The target is a sensory rhodopsin transducer from Hoyosella, possibly just one domain of it. The binder is an 89-residue minibinder.

Target sequence: MTNSPIGHRRWAFTAGNIPARGSGPEPEFTSRDELCILNAGSADACAAVTVYFADRDPVGVYRIMVPAARVRHVRINDLIEPEAVPLTVPYAMVVTCGAPIVVQVRRLDTRQSALALTVDSGMPG

Starting binder: SGYFEGRNQVLRKEGDGWVVKVRIERDVFRRSIPRPEDVLAFVSEVVEEFARENPEDPEYAAGVARSRRASAREIIRAALEAERRAAAQ

Structure prediction before any mutation:
């Protein structure tokens, strides 16, 4: 317990929603949801993401490799295998990993000139 | 090996060739191509069509084109480097 790396093996995020086309230059001003993962452990970790919807079956698994002692920020916009996560559709994510990880999701919404940024710490399982 | 990803793009080995997918907004475009170098030609076709379909915002379309071509070049470099490493072994 006290010797385990920080984090959890399962995380849920229930407020996903990639905003539509925003304003400003790509890629800096692309509206986005980002999955931000810390692997504070000593071995490489593979996070598995499953996306849930209100009105159809879940989609997954999307695999994200995070090297030992590293952080990765992955735009949900860039997850297109097995299929792209739709824009402007509410979704949830479950993120699982064989080792403890720390996960947050952030959203940048560029549809207005006064940009909106949010961060969601999720629910560890 | 045989799987490369970038911004709004993936390149995957399939048989003797490759499959490339490119996303613009809600649409995903895909093509089977014989070589990784062909990613840029395909991406260029996609972004040029997008520009024709979006004449009302040419600066946005130009930004998409620059972003997708840059990602294509990164993916091509990664795929060719992986092939060179494999051939050297």
């Amino acid at each position: 317990m006290t010797n385990s790396p920080i984090g959890h093996r399962r995380w849920a995020f229930t407020a996903g929603n990639i905003p539509a086309r925003g304003s400003g230059p790509e890629p800096e001003f692309t509206s986005r949801d980002e999955l931000c993962i810390l692997n504070a452990g000593s071995a490489d970790a593979c996070a598995a993401v499953t996306v849930y919807f209100a009105d159809r079956d879940p989609v997954g698994v999307y695999r994200i490799m995070v090297p030992a002692a590293r952080v990765r920020h992955v735009r949900i916009n860039d997850l297109i295998e097995p299929e792209a996560v739709p824009l402007t559709v509410p979704y949830a994510m479950v993120v699982t990993c064989g080792a403890p990880i720390v996960v947050q999701v952030r959203r940048l919404d560029t549809r207005q000139s006064a940009l909106a940024l949010t961060v969601d710490s999720g629910m560890p399982g | 090996s045989g799987y490369f990803e970038g911004r709004n793009q993936v390149l995957r080995k399939e048989g003797d060739g490759w499959v490339v997918k490119v996303r613009i907004e809600r649409d995903v475009f895909r093509r089977s191509i014989p070589r990784p170098e062909d990613v840029l030609a395909f991406v260029s076709e996609v972004v040029e069509e997008f520009a024709r379909e979006n004449p009302e915002d040419p600066e946005y379309a130009a930004g998409v084109a620059r972003s997708r071509r840059a990602s294509a070049r990164e993916i091509i470099r990664a795929a060719l480097e992986a092939e060179r490493r494999a051939a050297a072994q």

The site includes the target's strand residues R72 to R75, a short helix from I76 to D78, and loop residues R21, E26, P27 and much of L79 to L87. All structures and outcomes here come from computational prediction, with nothing measured in a laboratory.

Every change is in the binder. Each variant is built on and compared with the reference, the best design so far.

## Variant 1

What does N8F+Y60Q do to the starting design?

Result: The modelled interface holds about level, so neither change is kept. Loop residue 8 trades a hydrogen bond to target D78 for packing against target R75, retaining its backbone bond. In the second helix, Q60 loses the tyrosine's contact with target R21. Gains and losses may cancel.

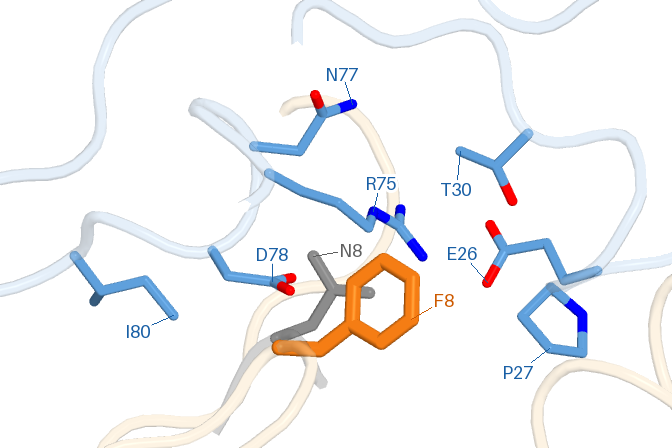
N8F near target R75 and D78, with the old side chain gray, the new one orange and target residues blue. Throughout, dashed lines are the polar contacts of just the one model drawn; the text counts only contacts that most of the models share.

## Variant 2

What about N8D+Q9M?

Result: The modelled interface improves, and this becomes the reference. D8 forms a salt bridge with target R75 and keeps the backbone bond to target D78, despite their like charges. Strand residue 9 only grazes target I80 before and after, so the bridge is the likelier explanation.

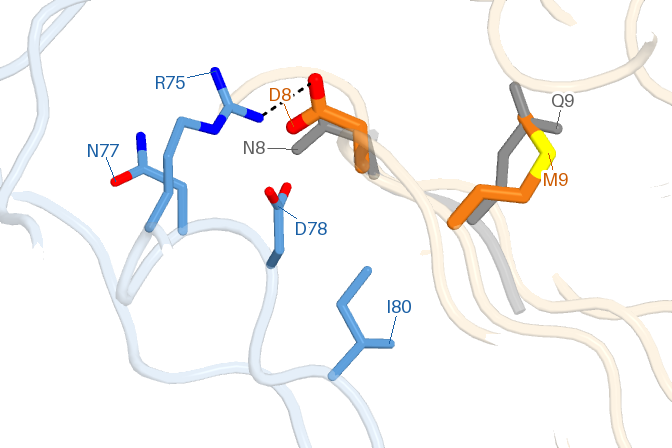
N8D+Q9M beside target R75, D78 and I80.

## Variant 3

How does D8Q+R23Y fare?

Result: The modelled interface deteriorates sharply, and no reliable pose emerges. Glutamine removes the charge that paired with target R75. Tyrosine replaces a third-strand arginine that hydrogen-bonded to the backbone of target N77 and V85. Either loss could matter.

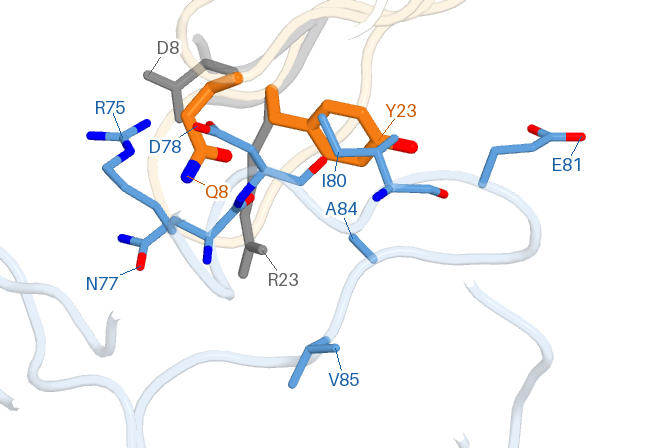
D8Q+R23Y laid onto the reference pose, near target R75, N77 and V85.

## Variant 4

What happens with M9R+K21R?

Result: A large deterioration of the modelled interface follows. Binder residue 21, on the third strand, still forms a salt bridge with target E81, but its packing moves there from target I80. Binder R23 loses target L87, while residue 9 remains peripheral. These modest shifts do not fully explain the drop.

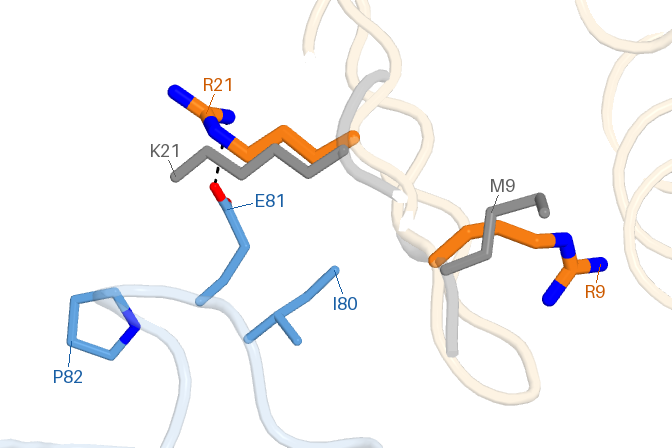
M9R+K21R beside target I80, E81 and P82.

## Variant 5

And with K21H+S67L?

Result: The modelled interface deteriorates severely, leaving the binder's placement uncertain. Histidine is shorter than lysine and mostly uncharged, so it probably cannot sustain the bridge to target E81. Leucine may also crowd target P27, where the second helix's small S67 rested.

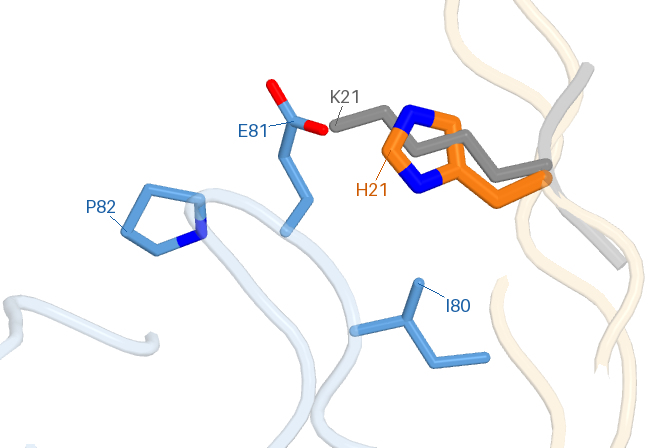
K21H laid onto the reference pose, near target I80 and E81.

## Variant 6

Where does E5D+D8K lead?

Result: The modelled interface deteriorates. On the first strand, the shorter D5 loses the salt bridge to target R72. K8 gains one with target D78 but puts a positive charge near target R75, apparently a poor exchange.

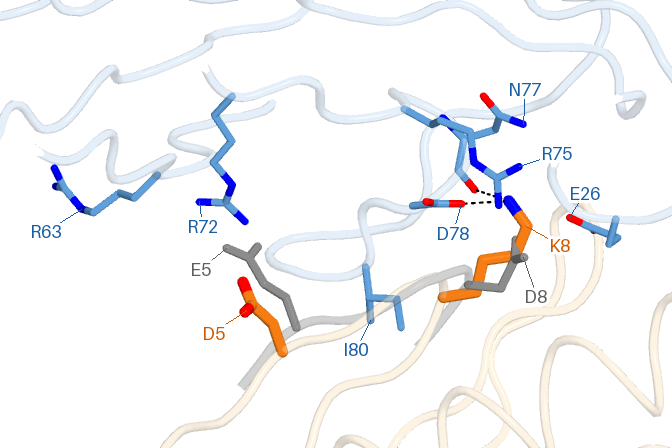
E5D+D8K near target R72, R75 and D78.

## Variant 7

What is the effect of R26N+L80E?

Result: The modelled interface improves greatly, giving a new reference. Binder loop residue 26 had touched target L87 and hydrogen-bonded to target T88. As asparagine, it lies against target P86 and L87 and bonds to the L87 backbone, suggesting that a compact polar group fits well here.

Elsewhere, binder V28 meets target I80, and binder D57 pairs with target R21. Binder residue 80, in the second helix, has no lasting target contact in either form, though an indirect contribution is possible.

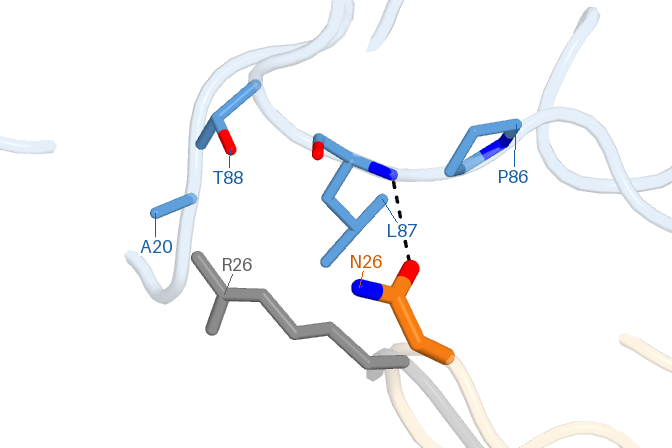
R26N beside target P86, L87 and T88.

## Variant 8

How does E5L+V10I+S71N compare?

Result: Here the modelled interface improves, and all three changes enter the reference. Residue 5 gives up its bridge to target R72 and settles against target D78 and L79, where nonpolar packing may be worth more. On the second strand, I10 only brushes target I80, which valine packed against. Helix residue 71 stays clear of the target.

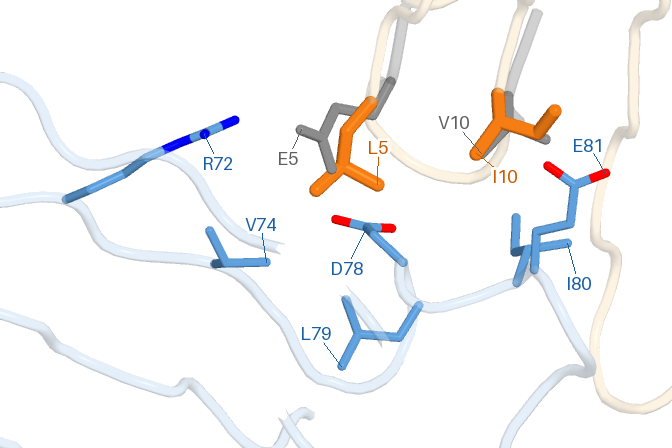
E5L+V10I near target R72, D78, L79 and I80.

## Variant 9

What follows from R7G+I10V?

Result: The modelled interface deteriorates. Glycine removes a positive charge near target R75, which might seem helpful, but may also loosen the binder's loop. Residue 10 keeps the same faint contacts. The contacts offer no clear cause.

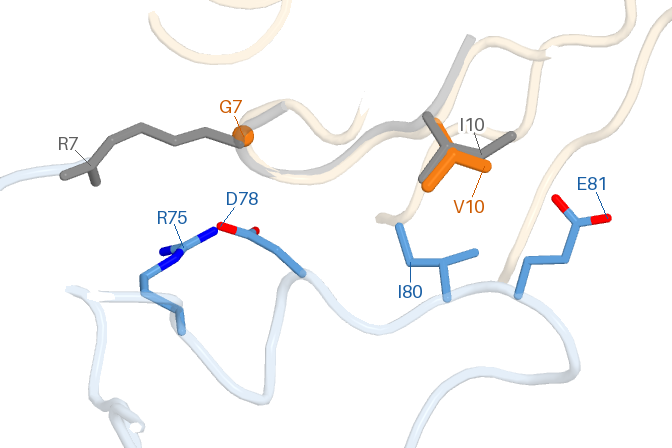
R7G+I10V near target R75, D78 and I80.

## Variant 10

What does N26F+G63Y+S67F do?

Result: The modelled interface deteriorates heavily, with no dependable pose. Phenylalanine cannot make a side-chain hydrogen bond to the backbone of target L87. The other two rings replace small helix residues facing target E26 and P27, where room may be limited.

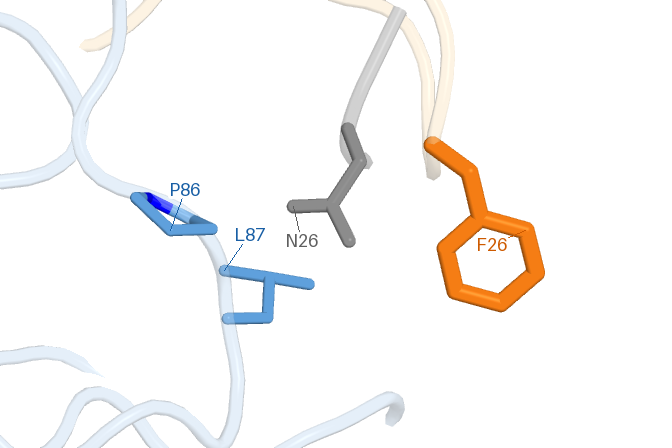
N26F laid onto the reference pose, beside target P86 and L87.

## Variant 11

How about D8N+I10V?

Result: This pair makes the modelled interface deteriorate. N8 keeps the backbone bond to target D78, but its link to target R75 becomes a hydrogen bond instead of a salt bridge. That fits a preference for negative charge. However, I10V also appears in variant 9 and could contribute, despite its unchanged contacts.

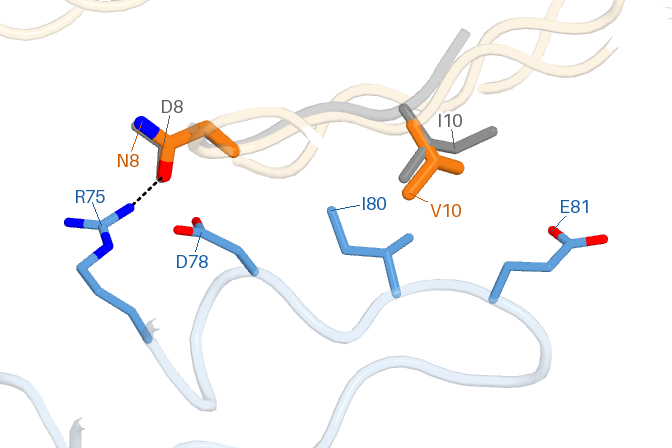
D8N+I10V near target R75, D78 and I80.

## Variant 12

What comes of L5E+G6V?

Result: The modelled interface deteriorates markedly. E5 recovers the bridge to target R72 but abandons target D78 and L79, mirroring variant 8. Residue 6 still just skims target D78, although replacing glycine could strain the first strand.

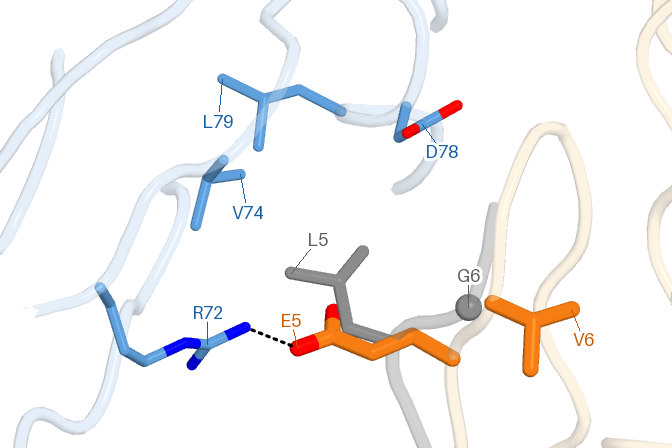
L5E+G6V near target R72, D78 and L79.

## Variant 13

What happens with R7F+R12A+R23A?

Result: There is a steep deterioration in the modelled interface, and no trustworthy pose. Alanine can supply neither R12's salt bridge to target E81 nor R23's bonds to the target backbone. Those losses seem more important than replacing R7 beside target R75, but the effects cannot be separated.

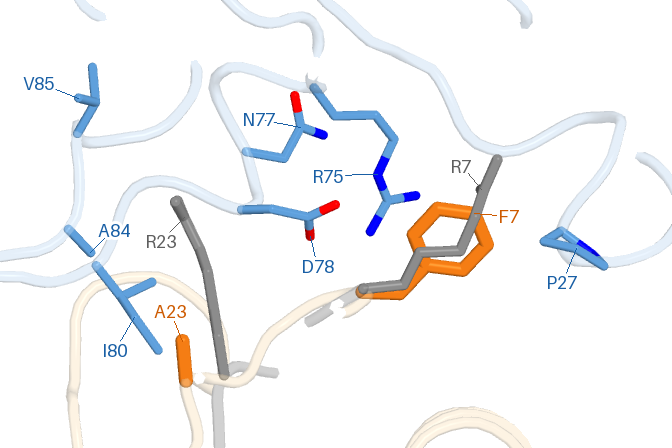
R7F+R23A near target R75, N77 and V85.

## Variant 14

How does Y3N+R12H turn out?

Result: The modelled interface deteriorates. Both strand positions lose touch with target E81. Y3 had only grazed it, whereas R12 supplied packing and a salt bridge, making the arginine the likelier loss.

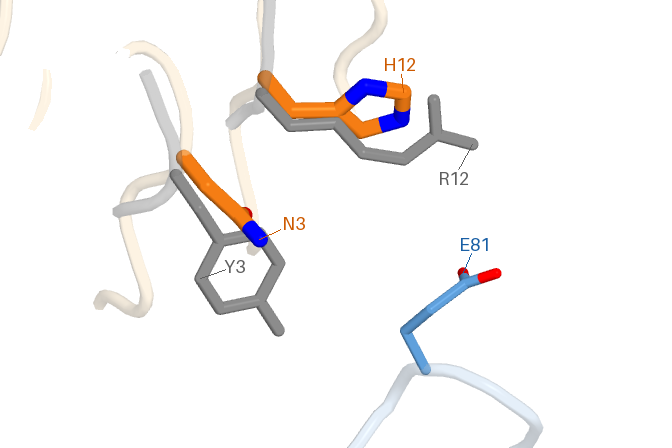
Y3N+R12H beside target E81.

## Variant 15

What about R7V+K21R+R23Y?

Result: Deterioration of the modelled interface is large, and the pose is unresolved. K21R and R23Y each appeared in an earlier setback, and together they alter both third-strand contacts with target I80. The part played by R7V, near target R75, is unknown.

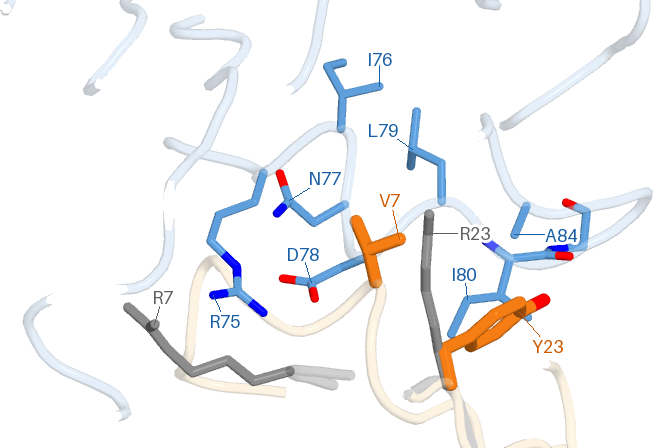
R7V+R23Y laid onto the reference pose, near target R75, N77 and I80.

## Variant 16

What does D8R+D57Q bring?

Result: The modelled interface deteriorates strongly. Like the earlier lysine, R8 pairs with target D78 while bringing like charge close to target R75. In another binder loop, Q57 reduces the bridge with target R21 to a hydrogen bond. Two target arginines thus lose acidic partners, plausibly explaining the drop.

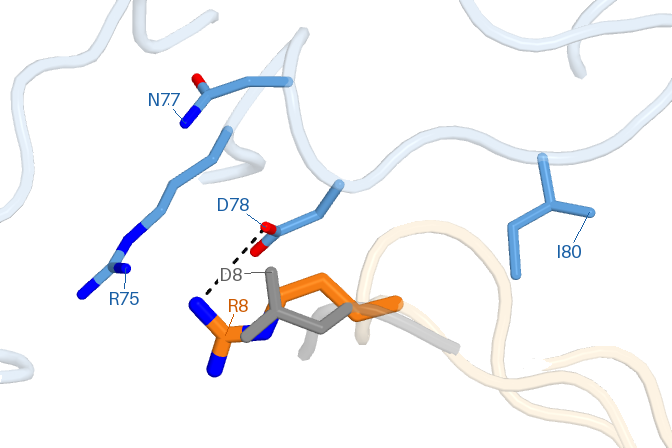
D8R near target R75 and D78.

## Variant 17

How does R7G+D8P+D38L fare?

Result: The modelled interface deteriorates. P8 rests on target D78 but loses the bridge to target R75. It also loses the backbone bond, as expected for a residue with no amide hydrogen. G7 may loosen the loop, while residue 38, in the first helix, stays off the interface.

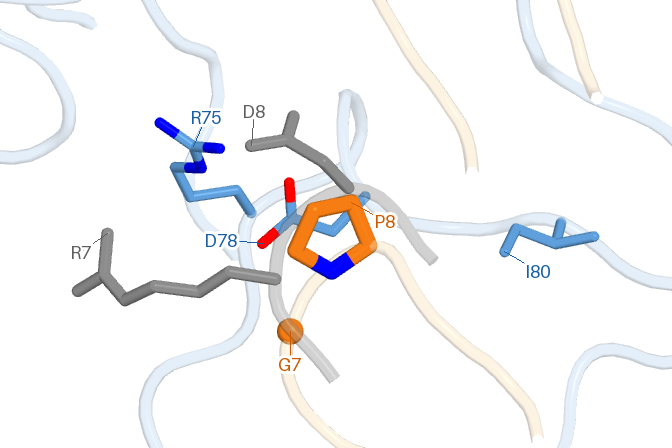
R7G+D8P near target R75, D78 and I80.

## Variant 18

What is the outcome of R23S+F50L?

Result: The modelled interface deteriorates substantially. S23 still touches target I80 but is apparently too short to bond to the backbone of target N77 and V85. In the first helix, L50 loses a faint contact with target R21. The first strand picks up target R63, I64 and R72, suggesting a shifted pose.

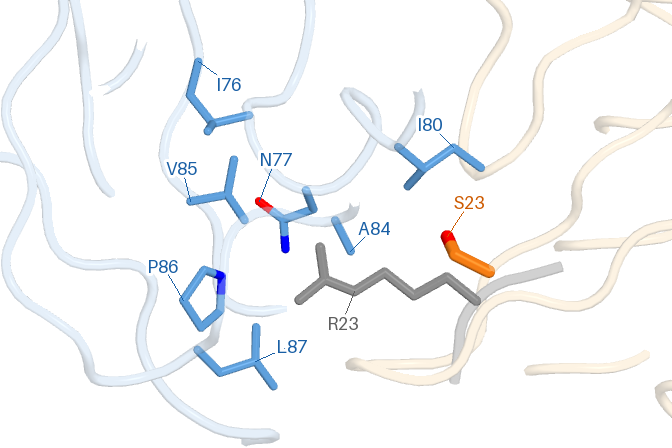
R23S near target N77, I80 and V85.

## What the predictions favor

The best design is variant 8, carrying E5L+N8D+Q9M+V10I+R26N+S71N+L80E. Its modelled interface is confidently predicted and greatly improved over the start.

Final binder: SGYFLGRDMILRKEGDGWVVKVRIENDVFRRSIPRPEDVLAFVSEVVEEFARENPEDPEYAAGVARSRRANAREIIRAAEEAERRAAAQ

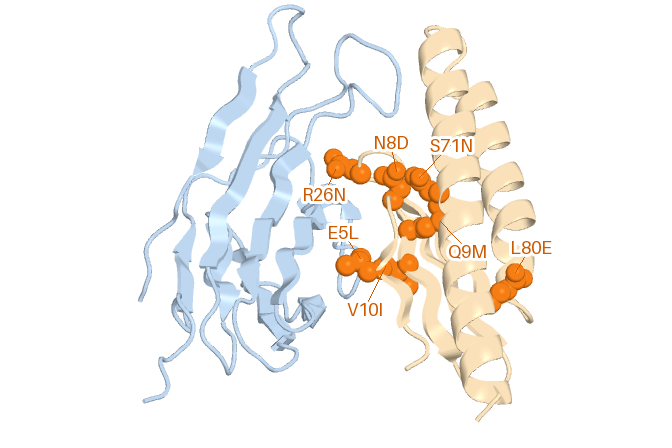
The final complex, with the target pale blue, the binder pale orange and side chains that differ from the start as orange spheres.

The predictions favor matching the target's charges: binder D8 for target R75, binder E25 and D57 for target R21, and binder R12 and K21 for target E81. They also favor side chains that hydrogen-bond to the target's backbone, with a long arginine at binder position 23 reaching N77 and V85, and a compact asparagine at 26 meeting L87. Leucine at 5 suits target L79, while binder V28 covers target I80 and binder Y60 rests on target R21 and E26.

They disfavor positive charge or proline at binder position 8, acids at 5, replacing R12, K21 or R23, and bulky groups at 63 and 67 opposite target E26 and P27. Since every variant combines changes, each of these preferences remains an inference.